User: Which surface does this antibody Fv cover on its target, an SH3b domain-containing protein from the Bacillus cereus group?

Target: MLKRKMSVFVLSFLTLAATFFPSGHAAFADGPGYYTVMSNGEYVNMRSGPSTRYGIMLAYKPGSFLYVDCYKHGAYITGYYGTSNIWNHVYDPNLNTYGYISDTYMYTGSSSPVVPMCHSDR

Starting Fv: VH: DVQLQESGPGLVKPSQSLSLTCSVTGYSIDDQILWNWIRQFPGNKLEWMGYILSPDEIDYNPSLKNRVSITRDTSKNQFFLKLNSVTAEDTARYYCTRFYTASSYWGQGTLVTVSA VL: DIVMTQSQKFMSTSVGDRVSITCKASQNVEKYLAWYQQKPGQSPKLLIYSATKKHTGVPDRFTGSGSGTDFTLTINNMKSEDLADYFCQQYHMDPRTFGAGTKLELK

The predicted pose of the binder on its target:
């Protein structure tokens, strides 16, 4: 997981030139922005909170791009990128709604958070 | 557009199993949408029973104490409710719904009466 | 389980009134709350999701407000076709739970 995220991060120079690069990591800098959902083909759940106790609102195909603004710690999930308790707060503009996706299913180029921690009022 | 229709026996004897079918048209149930069963008791109380999410993710209301199972058949575009060991307290109108950030599509509901 | 309380079971109203229906959650549900309308003999219909967002086709006179534990559905300029049962539902935590409903009646 870590090597793969780091490898893609190193190749980020090509992201501006490559229209078909599957990474939603726009960016030559970390922070809030669009990131890619990744899995082994399974759909990835968006939940109303940072654990499996919180209700699923819908699920996303791998390759989906979602806006990530902040993260929280929550339940440990083992997913595509390994095991983590980091959950990204995501926005779906088509639904005009927010939810949480485990970072283990998000291609961020880092095993560490790439967005600020969400405010405590969350 | 998207339509849901419940079907199944309207009368079930106590201790038997209730089996219902939700037939879906205008949308494939083999998409990552929560396909739910919700029932409405006499007196209008609504109870969420559970959902099936494609693929193979299923969750149930713990209040049903493992009596409930939800399955699907994507080739027929149908999903199913089975409720075991029914009693008179299971008499209700049973709805199937599509949950996509809220239950925006509901079937017409089917009344199931549990009586000797 | 999160208990959703609609404290008024019945509300008497007149056409043209502003009506406010309340819903209180026993725990913080943030904005993961929906409102449904159910007319006699019909299935529930979605009005509001995410506490404040109108579902497609819902008239402008319906508004949702609140977050956390206290929520309100407001009907401005009440019409006779608005006579129905109204339910709130939280979808923050499973099991998803509904309020017991508020029935609008004519005075």

Advisor: It covers the target's stretch from R53 to A59, flanked by N45, R47 and S48, and by L95 to T97. Binder residues are marked HC (heavy chain) or LC (light chain), and unmarked residues are the target's. Numbering is sequential along each chain. All structures and binding effects here are computed, not measured.

User: Is the variant with HC Y51→L, HC Y100→R, LC Y91→D and LC D94→T worth pursuing?

Advisor: No, it is predicted to bind far worse. In the start, HC Y51 rests on I56, HC Y100 on L58 and L95, and LC Y91 on M57, while LC D94 only grazes the target. The variant has no reliable pose. Replacing rings with smaller or charged groups plausibly spoils this hydrophobic packing.

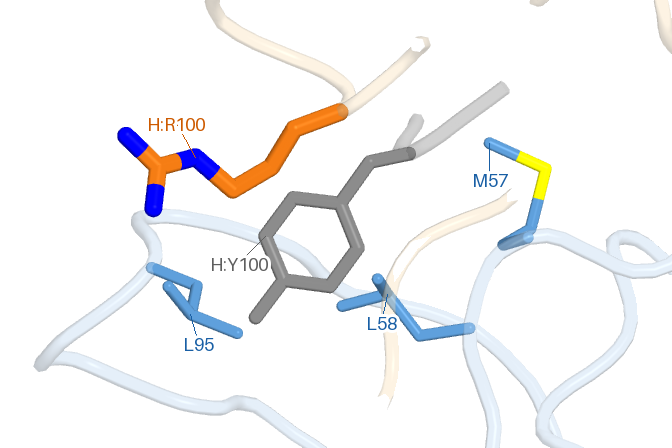
HC Y100→R near M57, L58 and L95, with the old side chain gray, the new one orange and the target blue. Dashes in these pictures mark polar contacts in a single prediction; the description keeps to bonds found in a majority of the models.

User: What happens to binding with HC S54→A, HC D59→Y, LC Y32→H and LC M93→F?

Advisor: It likely goes up, making this the best design so far. HC A54 gains packing on Y43, while HC position 59 still has no steady contact. LC H32 keeps S48 but gives up M57. LC F93 lies against R53 and Y54 as methionine did, and a ring may suit those flat groups better. The changes share the credit and all carry forward.

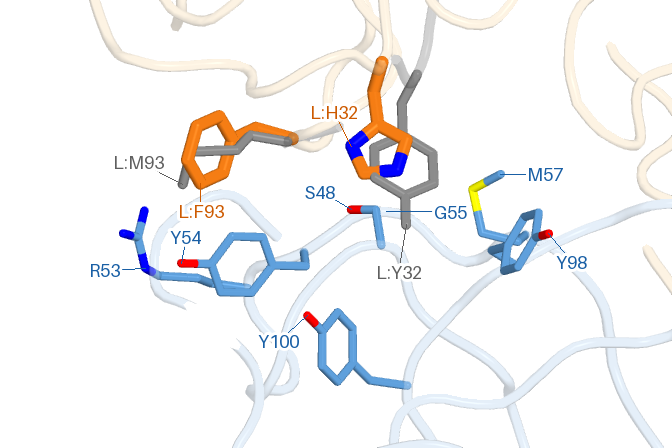
LC Y32→H and LC M93→F near S48, R53, Y54 and M57.

User: Would HC Q32→Y with HC E57→W loosen its grip?

Advisor: Yes, the predicted grip loosens greatly. In the best design so far, HC Q32 hydrogen-bonds to the A59 backbone through both its backbone and its side chain, and HC E57 lies against I56. The bulky rings may not fit, but no dependable pose emerges to show why.

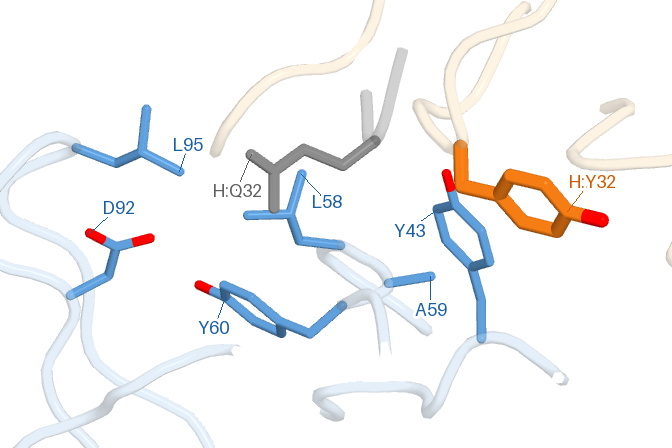
HC Q32→Y near Y43, L58, A59 and L95.

User: Does HC Y100→F with LC E30→Q enhance binding?

Advisor: No, it sharply reduces predicted binding. HC F100 still packs on L58 and L95, and LC position 30 stays at the fringe, near S48 and R122. HC Q32 slips off L95, but these small differences don't explain so large a drop.

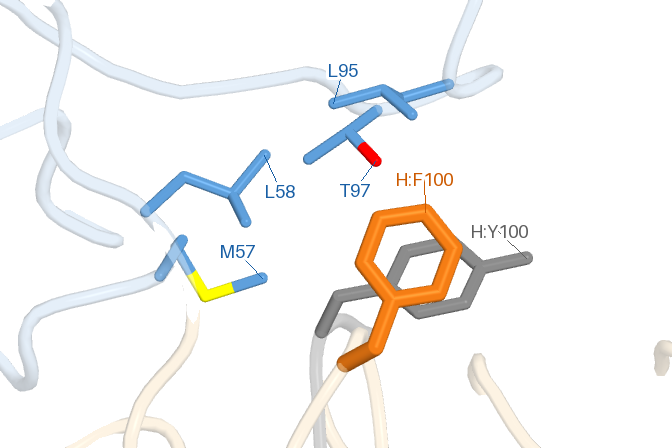
HC Y100→F near M57, L58, L95 and T97.

User: How do you rate HC L34→M, HC A54→L, HC E57→S and LC E30→Y together?

Advisor: Very harmful, most likely. Beforehand, HC L34 and HC E57 touch I56, HC A54 touches Y43, and LC E30 is peripheral. Afterwards the binder cannot be placed with confidence. Disturbed packing around I56 or crowding at Y43 could be responsible.

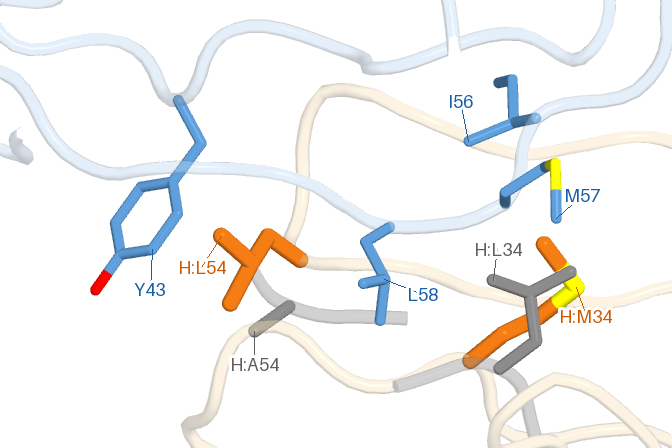
HC L34→M and HC A54→L near Y43, I56, M57 and L58.

User: Is HC Y100→F with LC H92→Y worth pursuing?

Advisor: No, modelled binding is far worse. LC Y92 keeps the backbone hydrogen bonds to S48 and G55 but loses histidine's side-chain bond to S48. HC F100 again keeps its packing while HC Q32 leaves L95. Both variants with HC F100 fare badly, so the tyrosine hydroxyl may matter, though neither isolates it.

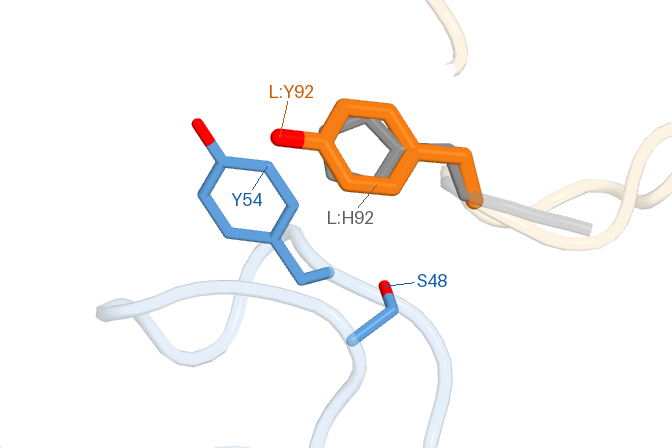
LC H92→Y beside S48 and Y54.

User: What happens with HC Q32→Y, HC I33→M, HC Y100→S and LC H92→T?

Advisor: Binding likely goes down. HC Y32 packs on Y43, L58 and A59 but forfeits the hydrogen bonds to A59. HC M33 loses isoleucine's faint touch on L58, little HC S100 hardly reaches L58 and L95, and LC T92 lacks the side-chain bond to S48. The new packing apparently cannot repay these losses.

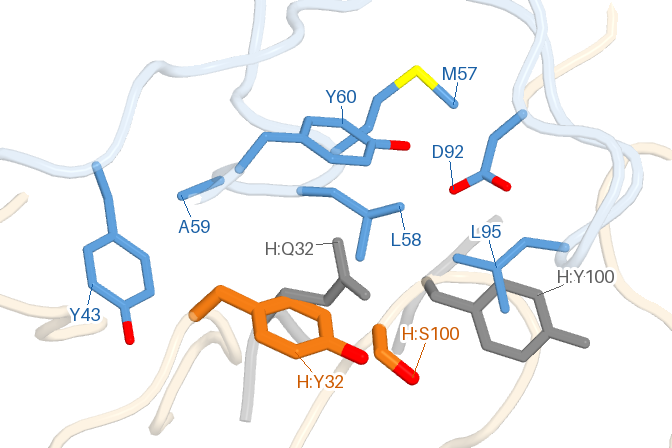
HC Q32→Y and HC Y100→S near Y43, L58, A59 and L95.

User: Would HC Y51→I with LC E30→W cost it grip?

Advisor: Yes, a great deal is expected to go. Isoleucine replaces a ring resting on I56, and tryptophan replaces a residue that only brushes S48, K72 and R122. No credible pose results, as with the earlier HC L51 variant. That hints that I56 favors the ring, though the tryptophan could also be responsible.

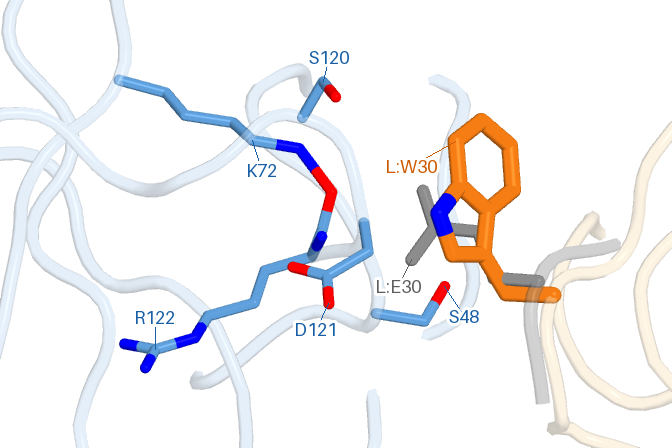
LC E30→W near S48, K72 and R122.

User: Do HC A54→M, HC P55→F, LC H92→V and LC F93→D enhance binding?

Advisor: No, predicted binding falls steeply, and no trustworthy pose remains. HC A54 and HC P55 both lie against Y43, where larger groups may crowd. Valine cannot make LC H92's side-chain bond to S48, and aspartate lacks the broad face that LC F93 offers R53 and Y54.

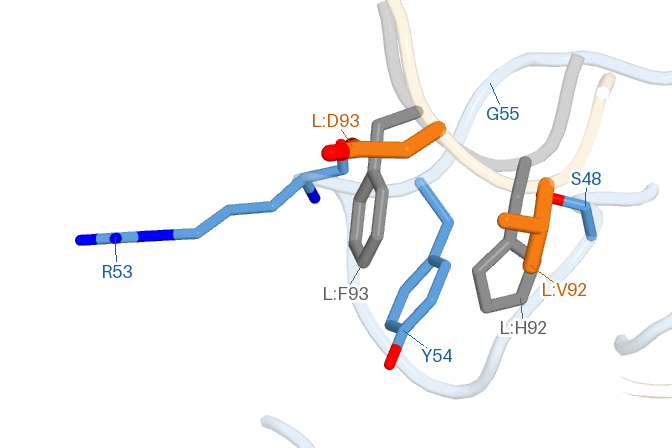
LC H92→V and LC F93→D near S48, R53, Y54 and G55.

User: How do you rate HC Q32→M with LC F93→I?

Advisor: Strongly harmful, most likely. HC M32 trades the hydrogen bonds to A59 for packing on Y43, A59 and Y60. LC I93 keeps Y54 but loses R53, and LC Y91 comes off M57. Added hydrophobic contact seems a poor substitute for what is lost.

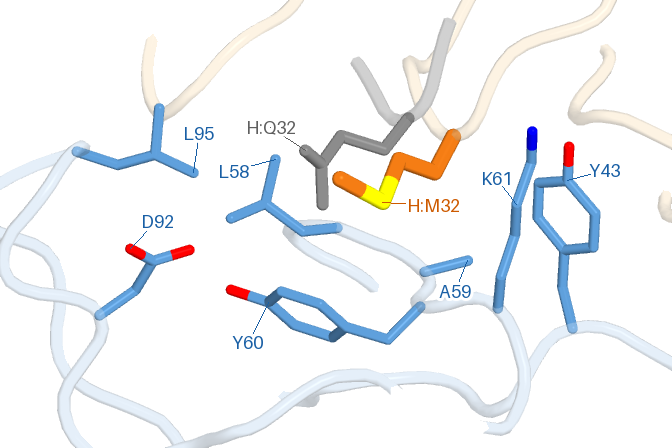
HC Q32→M near Y43, A59 and Y60.

User: Is HC I33→F with HC T101→S worth pursuing?

Advisor: Yes, it is predicted to bind better and becomes the best design so far. Where isoleucine only skimmed L58, HC F33 packs on L58 and L95, a natural match for a ring. HC S101 hydrogen-bonds to T97, which threonine only leaned on. Nearby, HC Y59 reaches I56 and LC K53 bonds to the N96 backbone. Either change could drive the gain, and both carry forward.

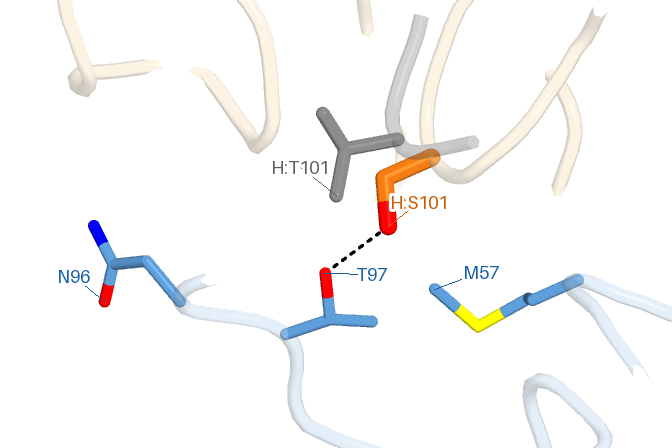
HC T101→S near M57, N96 and T97.

User: What happens with HC P55→G and LC H92→N?

Advisor: Binding likely goes up, so this is now the best design so far. LC N92 gives up packing on S48 but keeps the hydrogen bonds to S48 and G55, with its amide standing in for histidine's ring. By now HC position 55 has no steady contact with either residue. Glycine may relax the loop, but the contacts don't explain the gain.

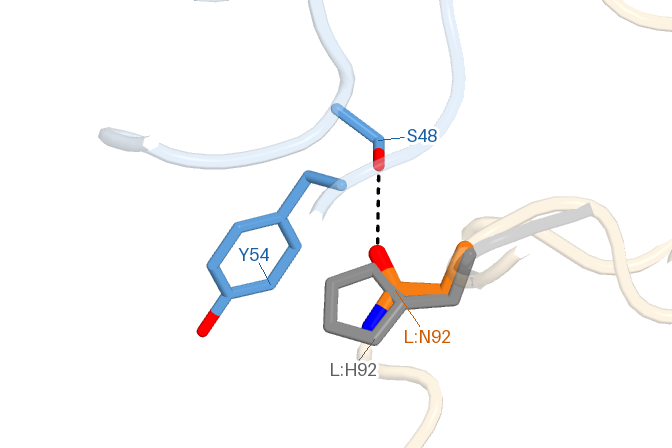
LC H92→N beside S48 and Y54.

User: Would HC Q32→L with HC E57→L weaken its hold?

Advisor: Yes, the modelled hold is far weaker. HC L32 packs on L58 and L95 and keeps the backbone bond to A59, but cannot make the side-chain one. HC L57 loses glutamate's hydrogen bond to N45, and HC Y59 leaves I56. Polar groups seem to suit these sites better.

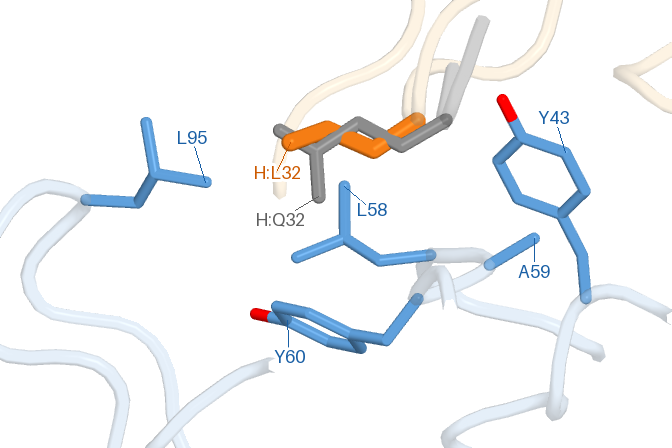
HC Q32→L near L58, A59 and L95.

User: Does HC Q32→E with LC N92→H enhance binding?

Advisor: No, computed binding is much reduced. HC E32 keeps the backbone bond to A59 but loses the side-chain bond and the packing on L58. LC H92 recovers its earlier contacts. Since histidine served in earlier leading designs, suspicion falls mainly on glutamate, which adds charge and lacks glutamine's hydrogen-bond donor.

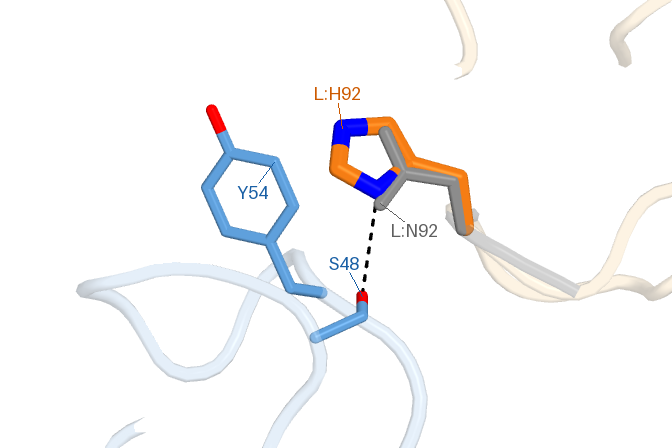
LC N92→H beside S48 and Y54.

User: Which design is best overall, and what does this target want?

Advisor: The best carries HC I33→F, HC S54→A, HC P55→G, HC D59→Y and HC T101→S, with LC Y32→H, LC H92→N and LC M93→F. It is predicted to bind far better than the start, with a confidently modelled interface.

Its sequence: VH: DVQLQESGPGLVKPSQSLSLTCSVTGYSIDDQFLWNWIRQFPGNKLEWMGYILAGDEIYYNPSLKNRVSITRDTSKNQFFLKLNSVTAEDTARYYCTRFYSASSYWGQGTLVTVSA VL: DIVMTQSQKFMSTSVGDRVSITCKASQNVEKHLAWYQQKPGQSPKLLIYSATKKHTGVPDRFTGSGSGTDFTLTINNMKSEDLADYFCQQYNFDPRTFGAGTKLELK

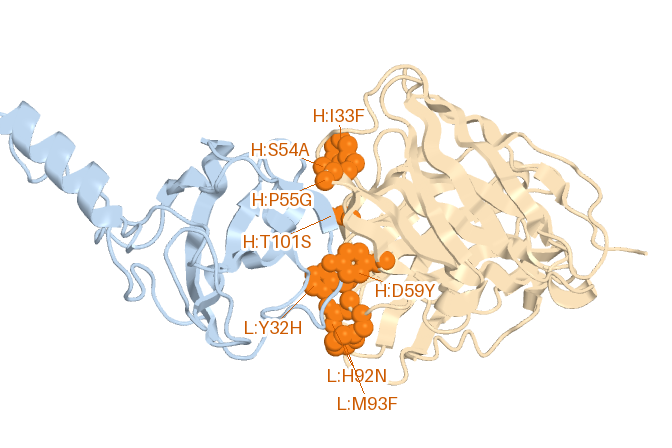
The whole final complex, with the target pale blue, the binder pale orange and side chains that differ from the start as orange spheres.

The predictions favor hydrophobic, mostly aromatic cover for the target's nonpolar patch: HC F33 and HC Y100 on L58 and L95, HC L34, HC Y51 and HC Y59 on I56, and HC F99 on M57. LC F93 adds a ring against R53 and Y54.

Around that core they favor polar partners: HC Q32 for the A59 backbone, LC N92 for S48, HC E57 for N45, HC S101 for T97, and LC Y49 and LC K53 for N96.

They argue against replacing HC Q32, HC Y51, HC E57 or HC Y100, enlarging HC A54 beside Y43, or losing the side-chain bond to S48. Because every variant combines changes, each preference remains an inference.